The target was a type II toxin-antitoxin system VapC family toxin from a Candidatus Woesearchaeota archaeon.

Target sequence: MNEYFFDTFALVEINRGNPSYLKYKTSKFVTTLLNLMEFYNVLLREFDLVRSSSEFDFYLGGCVEITPEVIKEAVEFRIRINRNSKFRISYVDAIGYVISQALGIKFLTGDEAFRNIENVEFVK

Starting nanobody, numbered sequentially along the chain: QVQLVESGGGLVQAGGSLRLSCAASGFTVSSYLMAWYRQAPGKEREWVAAIFSIGNVTKYADSVKGRFTISRDNAKNTVYLQMNSLKPEDTAVYYCYVLADRIYWGQGTQVTVSA

Here is the predicted structure of the unmutated complex.
């Protein structure tokens, strides 16, 4: 059974009905409230408040806690990877990726910064 | 240079125990997320357990919870996997993992659990 961390890119593409993401709609998933925060910002640009809130709420059951150890690990990882790459990953991306590695699941994204990073399910 | 060397694998009867060791060099085990993965013949590499750089916070695959314990000894710069109540389905090559600027893997140690 495949389980994925849905980053903000994945949440947006699933919501938009991107055919490349169709198989992930029925996957087991986790995400964070920070990813949902970014997702809600996108939803508000496309929909009214009622629908945006409903779409946000749909994913709440998949949210995992962002603990102090995750935050520290993610910030340290972000410093290391951004030092050695022409792409810069955000704090939210780093938190999501570290959670995925600590849970042994793949990080689902279409963000180019992750194209060549291991244990990533890269989908555009 | 990051290097991970696993040891402690072997043949054991079902119900038995083994302790795997991952000796690290080129970095300090207390400063990085570390994990154990395993790979049975013909299967994809499977996550087993992780230990965060901070404290003793650990996570386990459902298939090993209550039977396996990941730990580290900072003085020896070594991460351990204590495997108890072993089952034939635990048979695999076990790999040490560290998340630094990228993922680094050890060469693996074979664990074989006979019925």
């Amino acid at each position: 059974m495949n389980e994925y961390f849905f980053d903000t890119f994945a949440l947006v593409e699933i919501n938009r009905g991107n055919p490349s993401y169709l198989k992930y709609k029925t996957s087991k998933f986790v995400t964070t409230l920070l990813n949902l925060m970014e997702f809600y910002n996108v939803l508000l640009r496309e929909f009214d408040l009622v629908r945006s809130s409903s779409e946000f709420d749909f994913y709440l059951g998949g949210c995992v806690e962002i603990t102090p150890e995750v935050i520290k690990e993610a910030v340290e990882f972000r410093i290391r990877i951004n030092r050695n790459s022409k792409f810069r990953i955000s704090y939210v991306d780093a938190i999501g990726y570290v959670i995925s590695q600590a849970l042994g699941i793949k990080f689902l994204t279409g963000d180019e910064a992750f194209r060549n990073i291991e244990n990533v399910e890269f989908v555009k | 240079q990051v290097q991970l060397v696993e040891s402690g694998g072997g043949l054991v009867q079902a119900g038995g125990s083994l302790r795997l060791s991952c000796a690290a060099s080129g970095f300090t085990v207390s400063s990085y997320l570390m994990a154990w993965y395993r790979q049975a013949p013909g299967k994809e590499r499977e996550w087993v357990a992780a230990i965060f750089s901070i404290g003793n916070v650990t996570k386990y695959a459902d298939s090993v919870k209550g039977r396996f314990t990941i730990s580290r000894d900072n003085a020896k710069n070594t991460v351990y996997l204590q495997m108890n109540s072993l089952k034939p389905e635990d048979t695999a090559v076990y790999y040490c993992y560290v998340l630094a600027d990228r993922i680094y893997w050890g060469q693996g140690t074979q664990v074989t659990v006979s019925a």

All structures and outcomes were computed from predicted complexes, judged at the interface, and none was measured.

## Design 1: position 52

Swapping F to Y at position 52 in CDR2 made the modelled interaction much weaker than in the starting nanobody, which served as the template. F52 had rested against the target's E69, V70, E73 and A102. Y52 lost E73, and the binder's D101 lost the target's R80. The added hydroxyl may have fitted poorly in this partly nonpolar site.

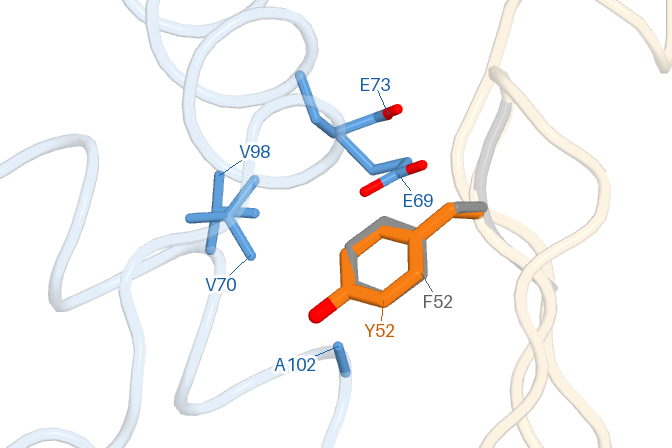
F to Y at position 52, with the old side chain gray, the new one orange and target residues E69, V70, E73, V98 and A102 blue. These views use one predicted model apiece and draw its polar contacts as dashes; the text counts only contacts that most of the models share.

## Design 2: position 99

With L to N at position 99 in CDR3, the modelled interaction weakened sharply. L99 had lain against the target's F77, Y97 and Q101, with a backbone hydrogen bond to R80. The variant could not be placed reliably, perhaps because a polar amide was a poor partner for those aromatic rings.

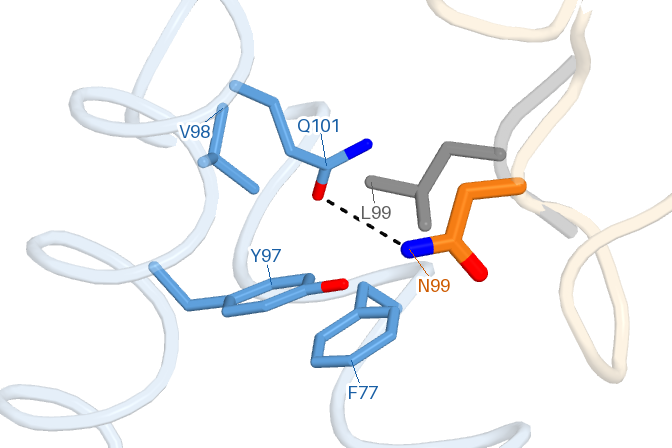
L to N at position 99, with target F77, Y97, V98 and Q101.

## Design 3: positions 33 and 52

Combining L to K at position 33 in CDR1 with F to I at position 52 gave a far weaker modelled interaction. L33 had touched the target's E73, Q101 and A102, and its backbone had hydrogen-bonded to E73. No dependable pose emerged, and either the added charge or the missing ring could have been responsible.

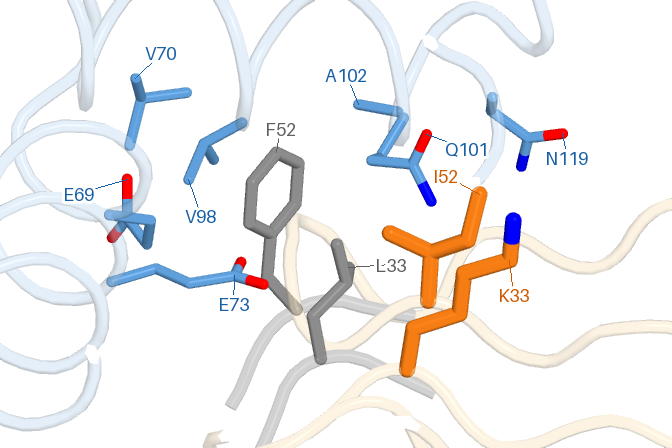
L to K at position 33 and F to I at position 52, with target residues including V70, E73 and A102.

## Design 4: positions 53 and 54

S to N at position 53 and I to E at position 54, both in CDR2, left the modelled interaction about the same. N53 still hydrogen-bonded to the target's E73 but lacked the backbone bond S53 had made. E54 kept isoleucine's contact with the target's K72 and added a salt bridge to it. Gain and loss may have cancelled, and the template stayed unchanged.

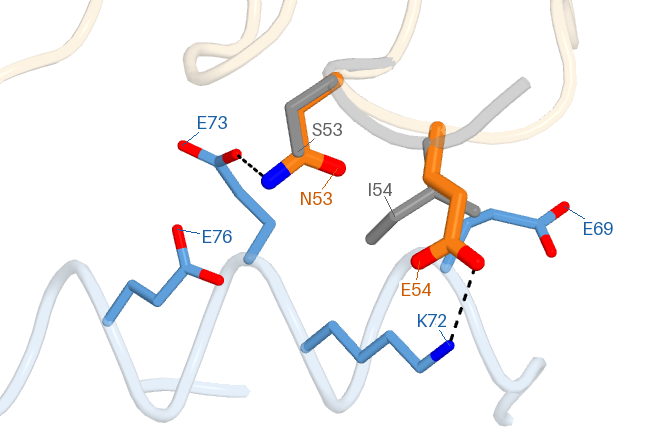
S to N at position 53 and I to E at position 54, with target E69, K72, E73 and E76.

## Design 5: positions 33 and 57

The pairing of L to I at position 33 and V to I at position 57 weakened the modelled interaction greatly. In the template, V57 in CDR2 had touched the target's E69, while L33 met E73, Q101 and A102. Both swaps preserved hydrophobic character, yet the variant's placement was too uncertain to interpret.

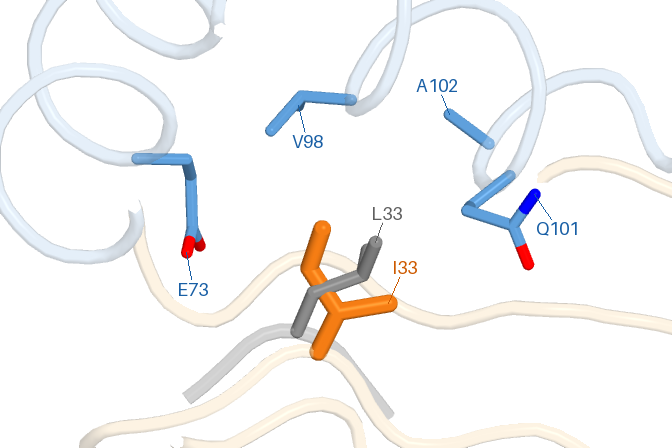
L to I at position 33, with target E73, V98, Q101 and A102.

## Design 6: position 33

After L to S at position 33, the modelled interaction was much weaker, and no trustworthy pose was found. Serine was probably too small and polar to replace leucine against the target's Q101 and A102.

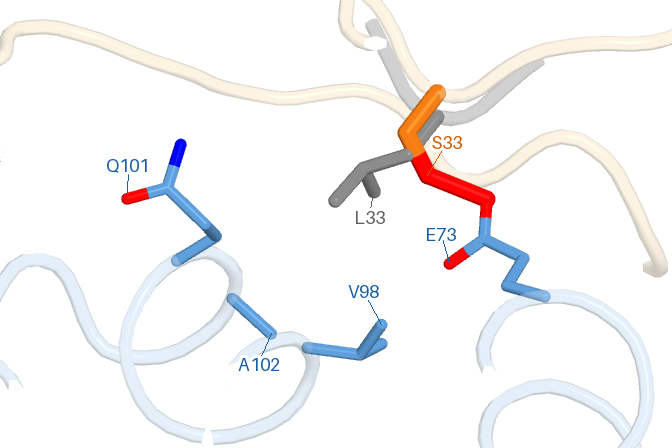
L to S at position 33, with target E73, V98, Q101 and A102.

## Design 7: position 103

Changing I to V at position 103 in CDR3 produced a far weaker modelled interaction. I103 had reached the target's E118 and N119, whereas valine, one carbon smaller, touched only E118. The lost reach may have contributed.

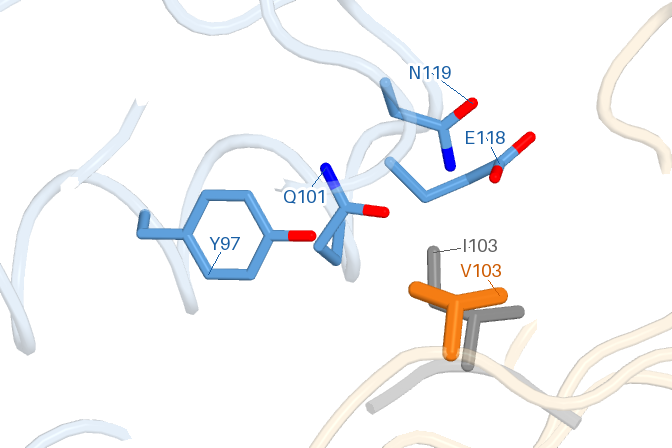
I to V at position 103, with target Y97, Q101, E118 and N119.

## Design 8: position 33

On its own, L to I at position 33 left the modelled interaction much weaker. I33 still touched the target's E73 but lost Q101, A102 and the backbone bond to E73. The binder's I54 gained a backbone bond to E73, while its A50 lost A102. Branching close to the backbone apparently suited this site less than leucine's shape did.

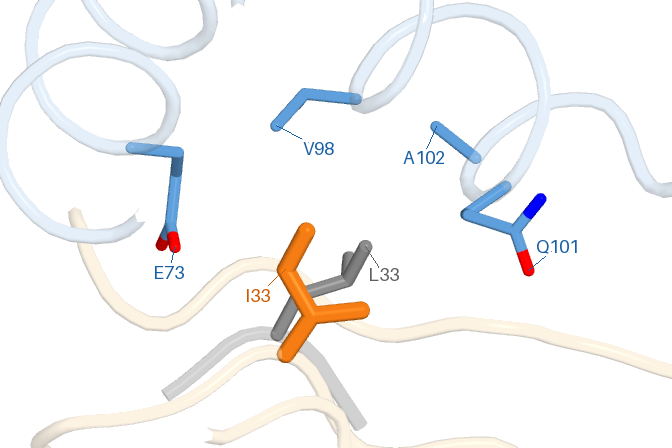
L to I at position 33, with target E73, V98, Q101 and A102.

## Design 9: position 54

Swapping I to R at position 54 made the modelled interaction stronger. R54 kept the contact with the target's K72 and added a salt bridge to E76, although the binder's D101 lost the target's R80. Arginine's long chain probably let it lie along the lysine while delivering a positive charge to the glutamate. This design became the template.

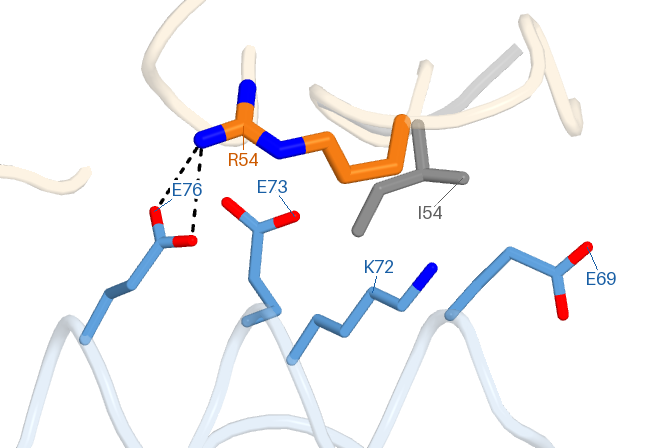
I to R at position 54, with target E69, K72, E73 and E76.

## Design 10: positions 33 and 100

With L to F at position 33 and A to M at position 100 in CDR3, the modelled interaction grew stronger. F33 retained all of leucine's contacts, and M100 kept the backbone bond to the target's R80. The binder's D101 regained R80, while its A50, L99 and I103 lost the target's A102, Q101 and N119, respectively.

These contacts did not explain the gain. The larger side chains may have filled space better, but neither could be credited alone. Both swaps joined R54 in the new template.

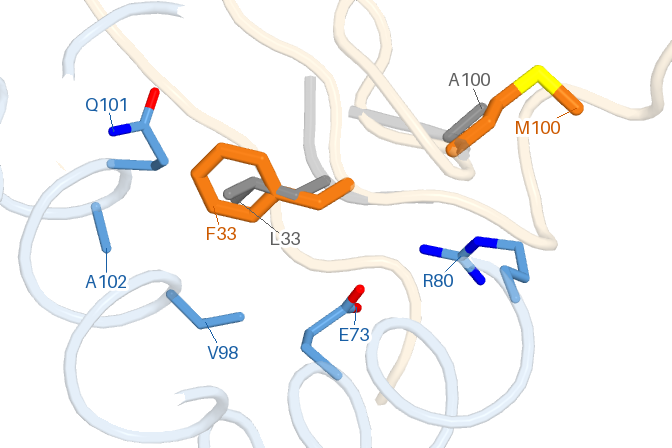
L to F at position 33 and A to M at position 100, with target E73, R80, V98, Q101 and A102.

## Design 11: position 97

Y to V at position 97 weakened the modelled interaction considerably. The binder's Y97, at the base of CDR3, had hydrogen-bonded to the target's Q101. Valine, short and without a hydroxyl, made no consistent contact with the target, suggesting that the bond mattered.

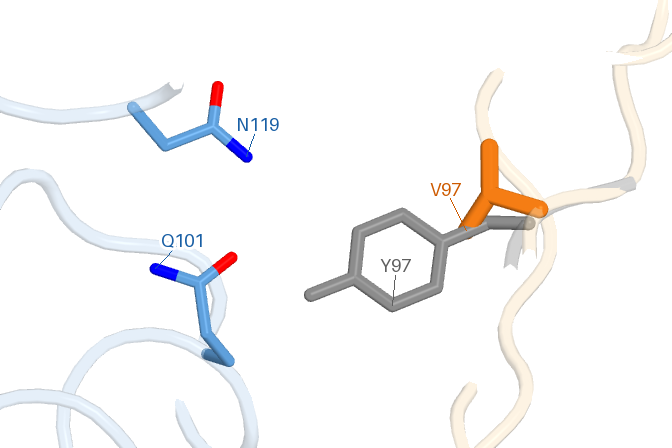
Y to V at position 97, with target Q101 and N119.

## Design 12: position 103

Made on the current template, I to V at position 103 gave a weaker modelled interaction. Both side chains touched only the target's E118, and the binder's W105 gained a close contact with that residue, so the contacts did not account for the decline.

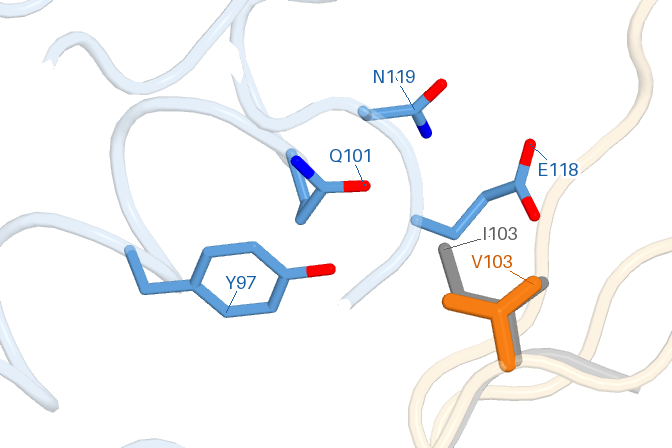
I to V at position 103, with target Y97, Q101, E118 and N119.

## Design 13: positions 52 and 54

Together, F to H at position 52 and R to D at position 54 made the modelled interaction far weaker. The nanobody shifted, and neither new residue kept a stable contact. Its F33 also lost the backbone bond to the target's E73, and its W47 lost A102. A more polar ring, an acid near the target's E76, or both may have displaced it.

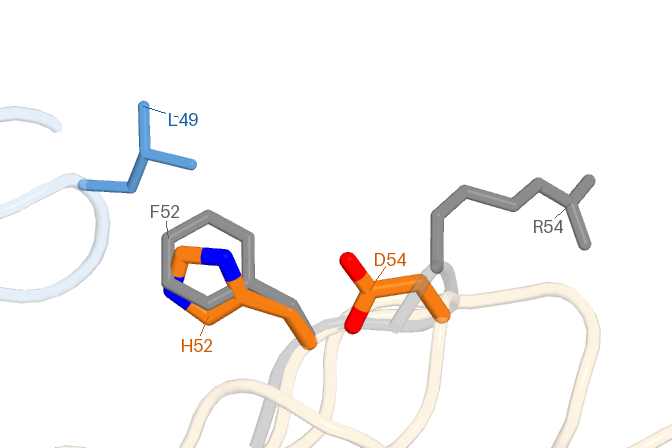
F to H at position 52 and R to D at position 54, with the old binder laid onto the new pose and target L49 drawn.

## Design 14: positions 33 and 101

F to I at position 33, along with D to T at position 101 in CDR3, resulted in a much weaker modelled interaction. D101 had touched the target's R80 and hydrogen-bonded to N84. The variant had no reliable pose, and because I33 had already fared poorly alone, threonine's role remained unclear.

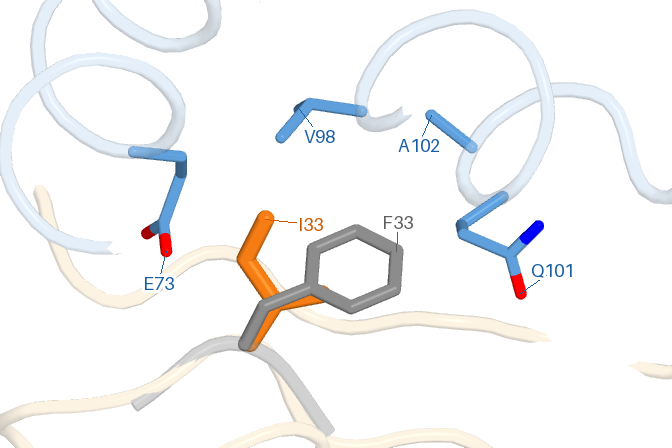
F to I at position 33, laid onto the earlier design's pose, with target E73, V98, Q101 and A102.

## Design 15: positions 33 and 53

When F to I at position 33 accompanied S to K at position 53, the modelled interaction weakened steeply. Both original residues had hydrogen-bonded to the target's E73, and the variant could not be positioned with confidence. Lysine may have been too long here, though I33 alone might have explained the result.

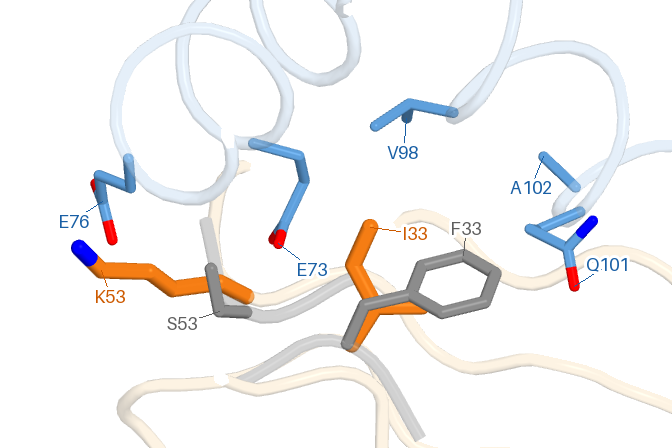
F to I at position 33 and S to K at position 53, laid onto the earlier design's pose, with target residues including E73 and E76.

## Design 16: position 103

Swapping I to R at position 103 made the modelled interaction much weaker. R103 kept the contact with the target's E118, reached N119, and hydrogen-bonded to Q101 and N119. However, the binder's framework residue Y37 lost its own bond to N119. The new bonds may not have repaid that loss and the cost of burying a charge.

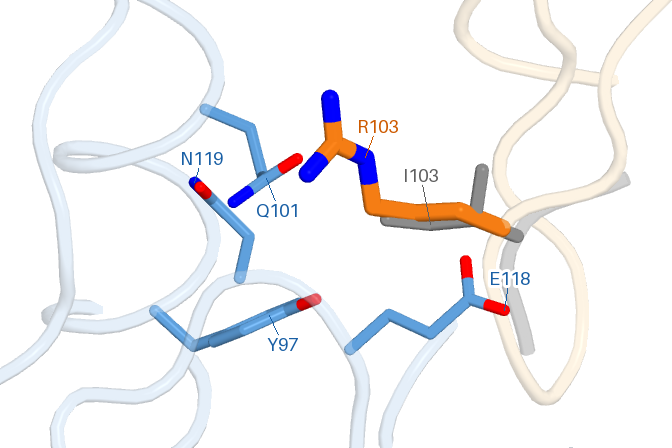
I to R at position 103, with target Y97, Q101, E118 and N119.

## Design 17: positions 53 and 101

S to R at position 53 with D to I at position 101 yielded a far weaker modelled interaction. R53 gave up serine's hydrogen bonds to the target's E73 and formed a salt bridge with E76, which the binder's R54 lost. I101 touched the target's R80 and N84 without aspartate's hydrogen bond. The salt bridge had simply moved, so the lost bonds plausibly drove the decline.

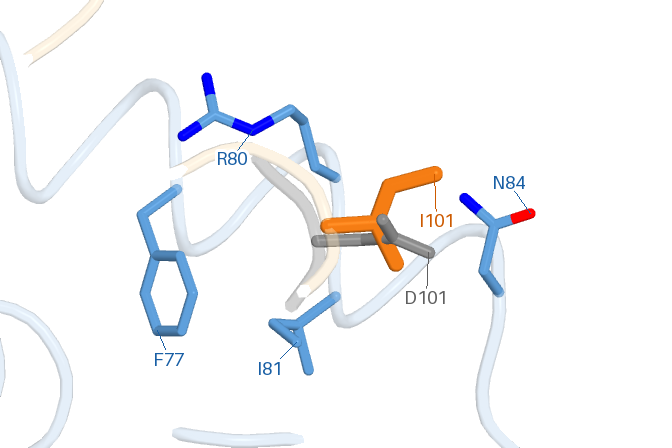
D to I at position 101, with target F77, R80, I81 and N84.

## Design 18: position 32

Following Y to T at position 32 in CDR1, the modelled interaction was weaker. Y32 had lain against the target's R80, whereas T32 only grazed E73. The binder's F33 and S53 also lost their backbone bonds to E73, and F52 lost contact with it. The tyrosine ring may have helped hold both loops in place.

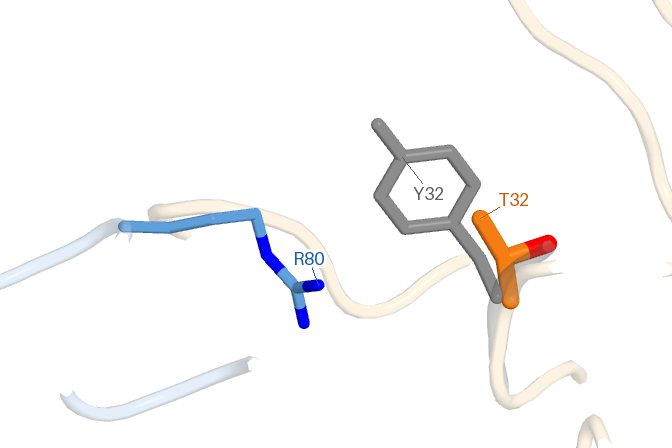
Y to T at position 32, with target R80.

## The final design

Design 10 was the best overall, carrying L to F at position 33, I to R at position 54 and A to M at position 100. Its modelled interaction was far stronger than the starting nanobody's, and its interface was predicted with confidence.

Final sequence: QVQLVESGGGLVQAGGSLRLSCAASGFTVSSYFMAWYRQAPGKEREWVAAIFSRGNVTKYADSVKGRFTISRDNAKNTVYLQMNSLKPEDTAVYYCYVLMDRIYWGQGTQVTVSA

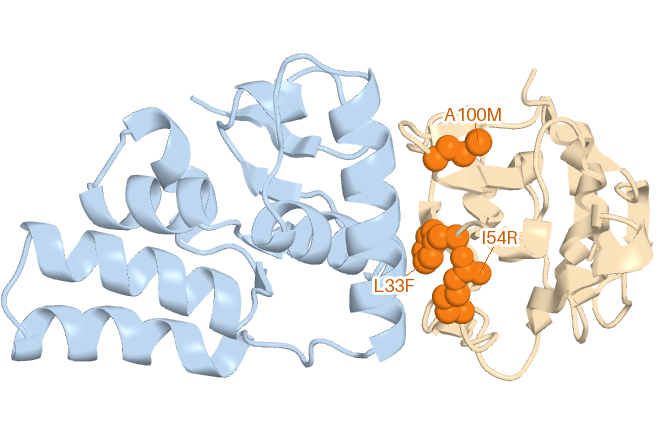
The final complex, with the target pale blue, the binder pale orange and the side chains that differ from the start as orange spheres.

## What the predictions favored

Around the target's E73 and A102, the predictions favored phenylalanine or leucine at binder position 33 and phenylalanine at 52, with serine at 53 hydrogen-bonding to E73. Arginine at binder position 54 suited the neighboring target residues K72 and E76.

Near the target's F77, R80 and N84, the preferred binder residues were aromatic Y32, hydrophobic L99 and hydrogen-bonding D101, although D101 was never swapped alone. M100 was favored in company with F33. Toward the target's Q101 and E118, the predictions favored the binder's Y97 for its hydroxyl and I103 for its nonpolar bulk. The binder's framework residues Y37, W47 and W105 also made contact but were never varied.

The swaps to avoid were isoleucine or serine at 33, tyrosine at 52, asparagine at 99, valine or arginine at 103, and small replacements for the tyrosines at 32 and 97. Long basic residues at 53 also fared poorly, though only in paired swaps. Overall, the predictions favored well-fitting nonpolar side chains and intact hydrogen bonds, and new polar contacts were no guarantee of improvement.